Researcher: A tryptophan sits among the strands forming this site on S-adenosylmethionine decarboxylase from Actinomycetota. The design facing it is a 72-residue minibinder.

Target: MRDLAPEIHRQRLVIEGVPEAPITDTQIRDYLAKLSEVLDMTALVDPVTNLSSRFGWAGWIHWETSGAHFYAWERPRLFFSVDIYTCKPFSAADAVAFTREFFGADPVEYGEF

Starting binder: GNGGAGDPFSPGAMAWMLSILQEHYEEFRDMALDALQNDPDLTDAEKANNREQLQIMEDVYLQEVEKFRAQQ

Predicted starting complex, target first:
Amino acid sequence: MRDLAPEIHRQRLVIEGVPEAPITDTQIRDYLAKLSEVLDMTALVDPVTNLSSRFGWAGWIHWETSGAHFYAWERPRLFFSVDIYTCKPFSAADAVAFTREFFGADPVEYGEF
Amino acid sequence: GNGGAGDPFSPGAMAWMLSILQEHYEEFRDMALDALQNDPDLTDAEKANNREQLQIMEDVYLQEVEKFRAQQ
């Protein structure tokens, strides 16, 4: 795909992994708030979450012209993903390291887009 | 503030962010509405929380759409 605006920073990182324990609403809210600090992002809303008893939690935080969407599954297996998208440069390595540590996750995989 | 490289409020940056936000909003909305209608294991308090959370996300999404339209 051709990059039509290479002068505009657009950074998208998806991190996924297996948490050490089922992820709770409180953890998602705390994670998204702390992720904001780790990446030096200014949150415009408190973290938003939504529950499905069949799959688990969805979460979201909105930063200025950016955000992160978090999904946690308990069924069919323990799993999480977070999609971080922003026009502000950030350290993918810092985001991955923080996420791994926060959830005690192993394995963890990631990809930038 | 936003301290990113480049202009985070340019029409191109907003359009890109909005496309990602829209995709996730639609997924979030569909999951929340299905749970409200079809999830027998949610308590009334959990359903009420889901409605409130979806309203917050929808309000933010609509604000971002309006910001983008005002830039046109």

Modeller: All structures and binding outcomes here are computed, not measured. That tryptophan, target W60, meets both binder helices. Helix 1 also covers target Y71 and Y85, while helix 2 follows target V48 to L51.

Researcher: Take binder changes A35R in helix 1, and N50H and E64Q in helix 2. A35 grazes target L51, N50 hydrogen-bonds to target N50 and the L51 backbone, and E64 bonds to target H62.

Modeller: The variant scores below the start, with no reliable placement on the target. Disturbed hydrogen bonds may contribute, but the changes cannot be separated.

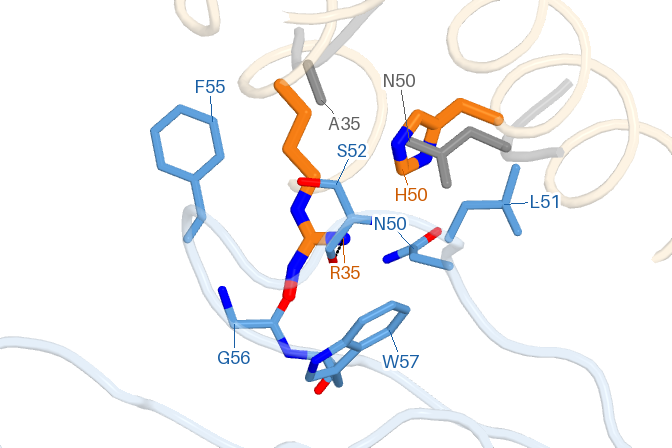
A35R and N50H near target N50, L51 and S52, with old side chains gray, new ones orange and target residues blue. Dashes in these pictures mark polar contacts in a single prediction; the text goes by what most predictions agree on, which may be fewer bonds.

Researcher: What about F9N, N50I and V60F? Loop residue F9 brushes target E64 and T65, binder N50 makes those same bonds, and V60 in helix 2 rests against target W60 and H62.

Modeller: It also scores below the start, and its position is uncertain. Isoleucine cannot make asparagine's side-chain bonds, and phenylalanine may crowd valine's spot.

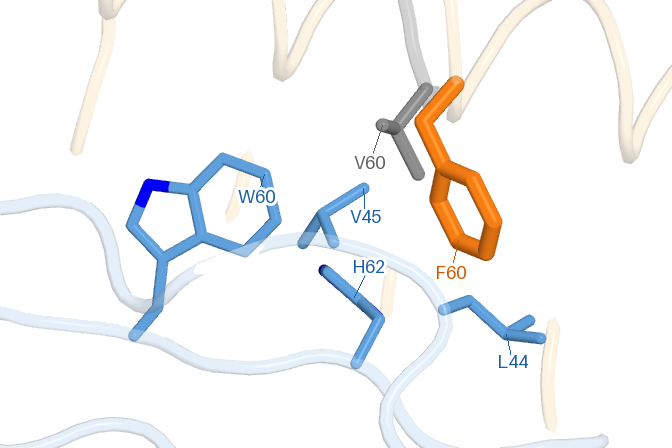
V60F beside target W60 and H62.

Researcher: And F28M, Q53K and E64D? F28 in helix 1 covers target V48 to N50, A58 and G59. Q53 in helix 2 bonds to target R29 and the T49 backbone, and E64 to target H62.

Modeller: This scores far below the start, without a dependable pose. Target R29 might repel the lysine, and aspartate may be too short for target H62.

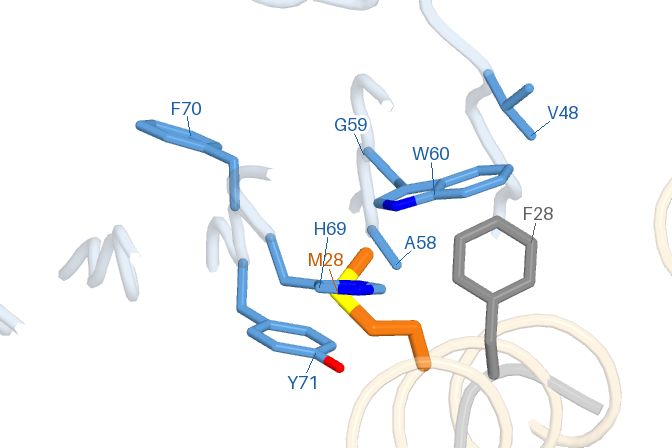
F28M overlaid on the earlier pose, near target V48, A58 and W60.

Researcher: How do A5P and M31F fare? Loop residue A5 has no lasting contact, while M31 in helix 1 lies against target S52 and A58.

Modeller: The pair scores far below the start. No trustworthy pose emerges, so contacts cannot explain why.

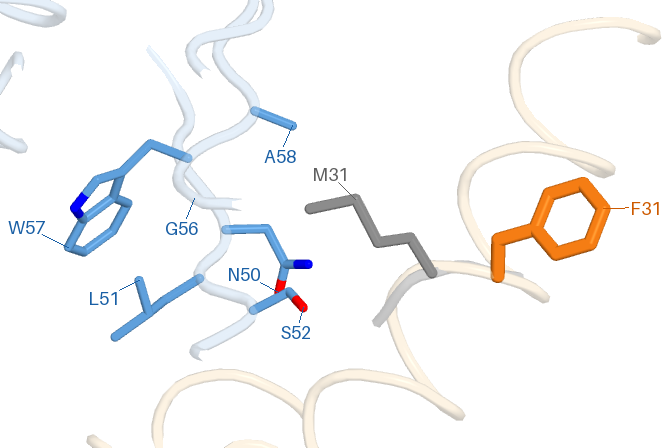
M31F overlaid on the earlier pose, near target S52 and A58.

Researcher: Consider M17Y with M31E. In helix 1, M17 touches target T65 and Y85, and M31 target S52 and A58.

Modeller: That scores far above the start, and both changes carry forward. Y17 keeps its neighbours and adds target S66. E31 hydrogen-bonds to target S52, meets target F55 and forms a salt bridge with target R54. The broader ring, the charge pairing or both could help.

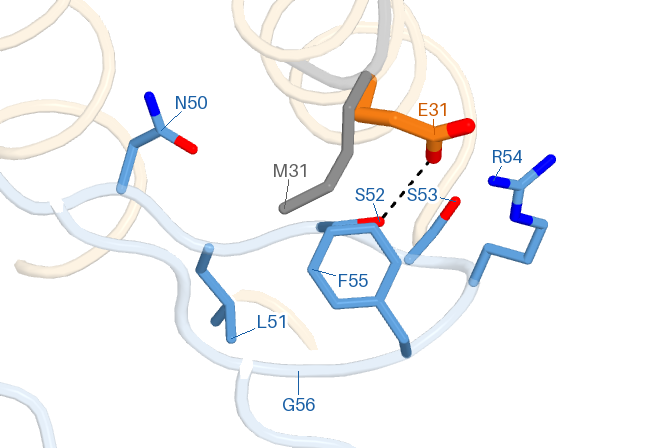
M31E among target S52, R54 and F55.

Researcher: What of F28T with E31F? F28 now touches target N50, A58, G59, W60 and Y71, and E31 holds that salt bridge.

Modeller: The variant scores above the running best and replaces it. T28 bonds to target H69, and F31 spreads over target N50 to S52, W57, A58, Y71 and W73. Binder D34 takes over pairing with target R54, and binder E23 pairs with target R12. Perhaps a smaller residue at 28 makes room for F31, whose earlier appearance was beside F28.

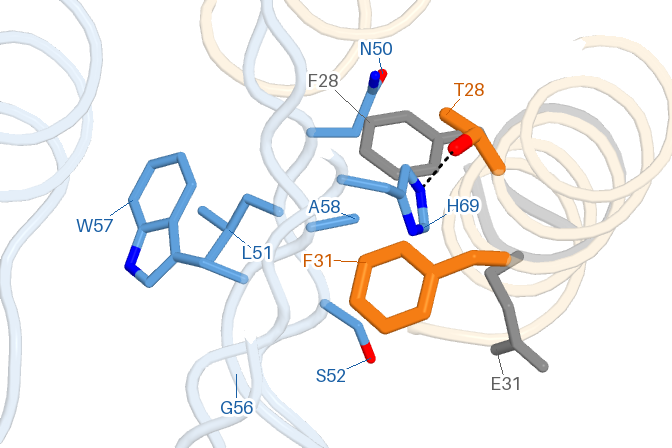
E31F and F28T near target S52, W57, A58 and H69.

Researcher: Suppose D39S comes with K67R. D39, between the helices, bonds to the side chain and backbone of target S53 and touches target R54. K67 in helix 2 has no stable partner.

Modeller: Together they score far below the running best. S39 still bonds to target S53 but loses the backbone bond and target R54, while R67 skims target T65. Aspartate's reach and charge probably suit that loop better.

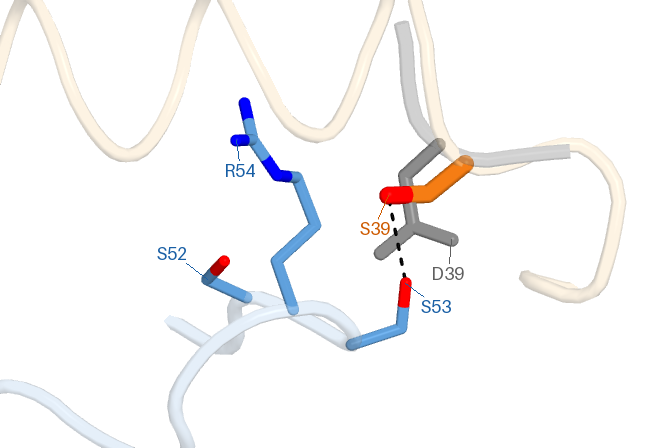
D39S beside target S52, S53 and R54.

Researcher: And F31R with D39G, replacing the ring over target A58 and the aspartate at target S53?

Modeller: They score below the running best. R31 reaches only target F55 and Y71, and G39 hardly meets target S53. Reduced packing and lost hydrogen bonds are both plausible costs.

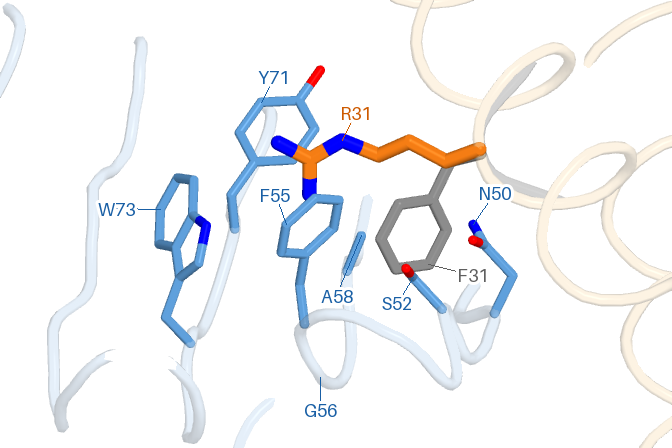
F31R near target F55, Y71 and W73.

Researcher: What happens with G6D and A35V? Loop residue G6 grazes target E7 and C87, and A35 now sits against target S52.

Modeller: This one scores far below the running best. D6 finds no regular partner, and V35 still meets target S52. The binder's E23 salt bridge and T28 bond disappear, but the contacts do not clearly explain so large a drop.

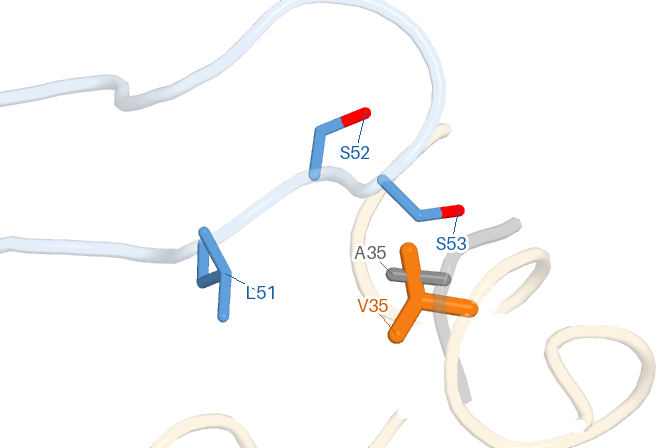
A35V beside target L51, S52 and S53.

Researcher: Take W16H and F31W. W16 in helix 1 spans target R10, Q11 and Y85 to C87, and F31 covers the patch around target A58.

Modeller: The result scores far below the running best. W31 remains broadly engaged, whereas H16 retains only target R10 and Y85, hydrogen-bonding to the latter. Losing the large ring at 16 seems costly, though W31 may contribute.

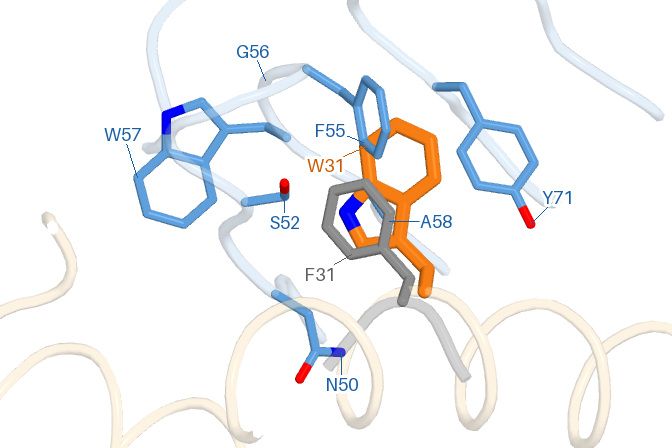
F31W among target F55, W57, A58 and Y71.

Researcher: How about E27F and N50I? E27 in helix 1 brushes target H69 and Y71. Binder N50 touches target N50 and bonds to the target's L51 backbone.

Modeller: It scores below the running best, and the pose shifts. F27 lies against target F55 and Y71, but I50 loses the bond and binder W16 leaves target T86 and C87. Asparagine may help hold the binder in register.

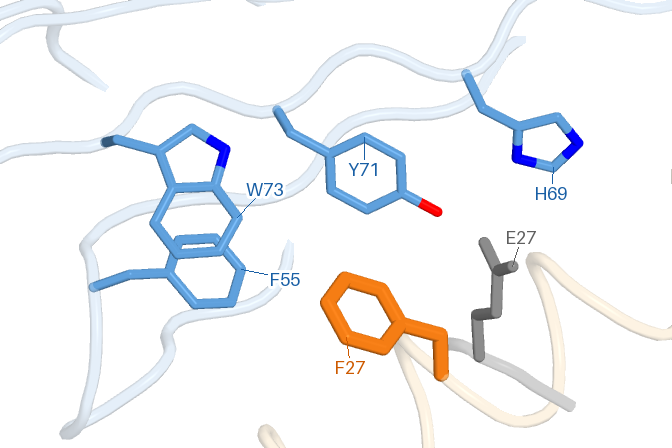
E27F near target F55, H69 and Y71.

Researcher: And F31M with E46D? F31 occupies its patch around target A58, and E46 in helix 2 leans on target L51.

Modeller: That scores about level with the running best, which stays. M31 contacts target N50 to S52, F55 and A58, and D46 keeps target L51. A flexible hydrophobic chain can apparently stand in for the ring.

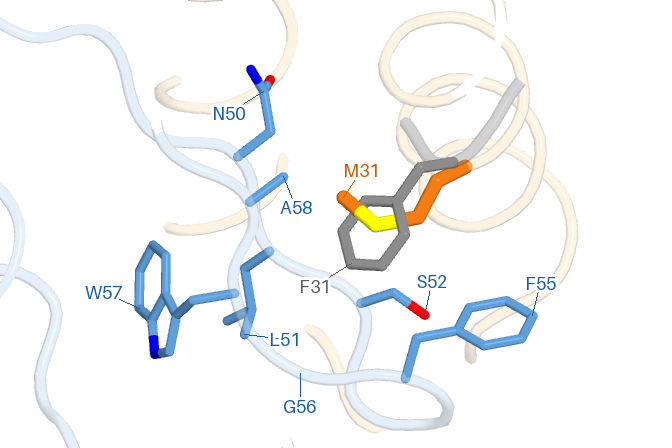
F31M near target S52, F55 and A58.

Researcher: Consider G12A, D39S and Q63R. G12 in helix 1 skims target I8, D39 bonds to target S53, and Q63 in helix 2 has no persistent contact.

Modeller: The variant scores far below the running best and cannot be placed reliably. Suspicion falls again on losing D39, although that change is not isolated.

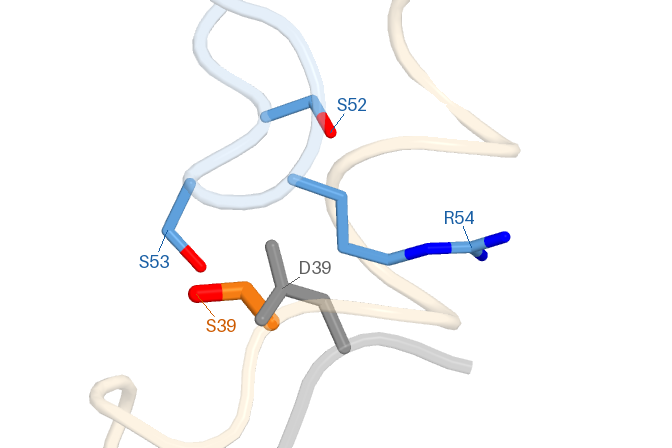
D39S overlaid on the earlier pose, beside target S53 and R54.

Researcher: What about Y17H, I20Q and Q53I? Y17 touches target H62, T65, S66 and Y85. I20 in helix 1 meets target R12 and Y85, and Q53 bonds to target R29 and T49.

Modeller: These score far below the running best. H17 loses target H62, Q20 loses target R12, and I53 lies along target V48 to N50 without glutamine's bonds. Thinner packing and missing polar links may both matter.

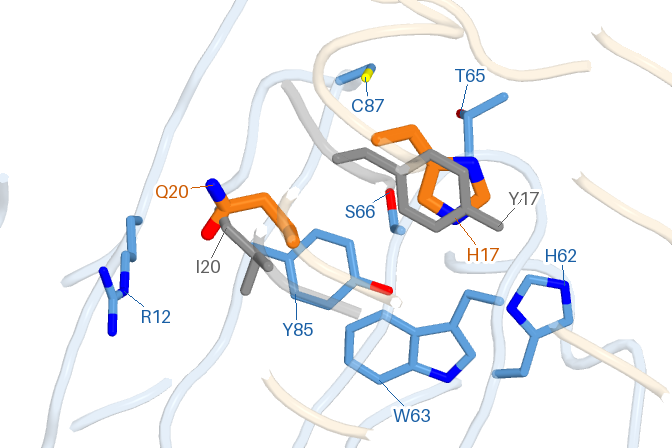
Y17H and I20Q near target R12, H62, T65 and Y85.

Researcher: And G12A, N49Q and K67R? G12 lightly meets target I8, N49 in helix 2 grazes target T49, and K67 has no stable partner.

Modeller: This scores above the running best, so all three are kept. A12 has no lasting contact, Q49 brushes target D25 and R29, and R67 skims target T65. Binder H24 regains a bond to target Y71, while the E23 salt bridge and T28 bond go. Those shifts also occur in losing variants, so they explain little. Alanine and glutamine may simply favor the helices.

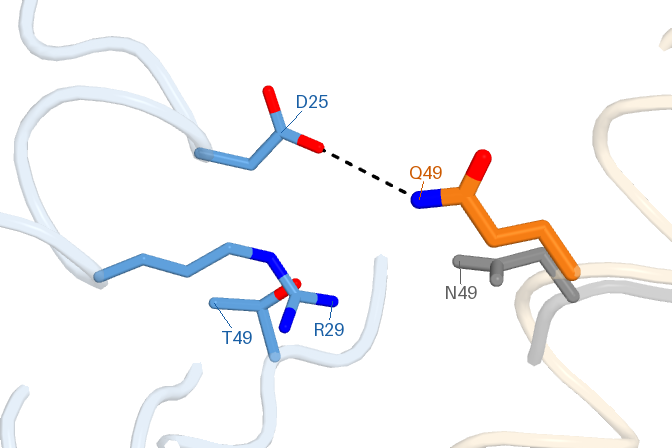
N49Q near target D25, R29 and T49.

Researcher: How do L21V and E27P fare in helix 1? L21 lightly contacts target W60, H69 and Y85, and E27 grazes target Y71.

Modeller: They score far below the running best. V21 settles against target W60 and Y85, while P27 has no regular contact. Proline lacks a backbone amide hydrogen and may disrupt the helix.

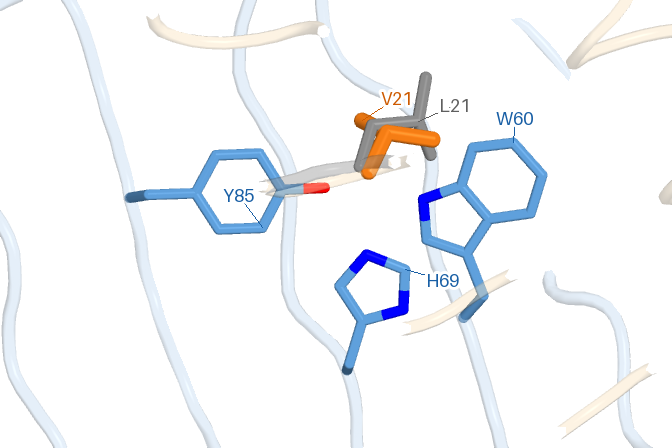
L21V beside target W60, H69 and Y85.

Researcher: Which design is best overall?

Modeller: The one carrying G12A, M17Y, F28T, M31F, N49Q and K67R. It scores far above the start, with a confidently predicted interface.

Final binder: GNGGAGDPFSPAAMAWYLSILQEHYEETRDFALDALQNDPDLTDAEKAQNREQLQIMEDVYLQEVERFRAQQ

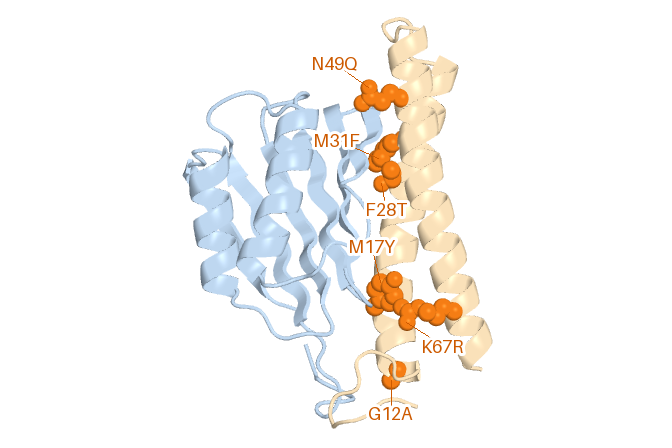
The final complex, with the target pale blue, the binder pale orange and side chains differing from the start as orange spheres.

Researcher: What does this target want from a binder?

Modeller: Since changes come in groups, individual preferences are inferences. In helix 1, the predictions favor large aromatics at 16 and 17 and hydrophobic I20 around target Y85, with H24 bonding to target Y71 and D83. Position 31 suits phenylalanine or methionine near target S52 and F55, alongside the small T28. Acidic D34 and D39 complement the target loop holding S53 and R54.

In helix 2, they favor amides at 50 and 53 that bond to the target's backbone, and hydrophobic I56, M57 and V60 over target V48, W60 and H62. They disfavor variants that shrink W16 or D39, replace those amides, or put proline inside helix 1.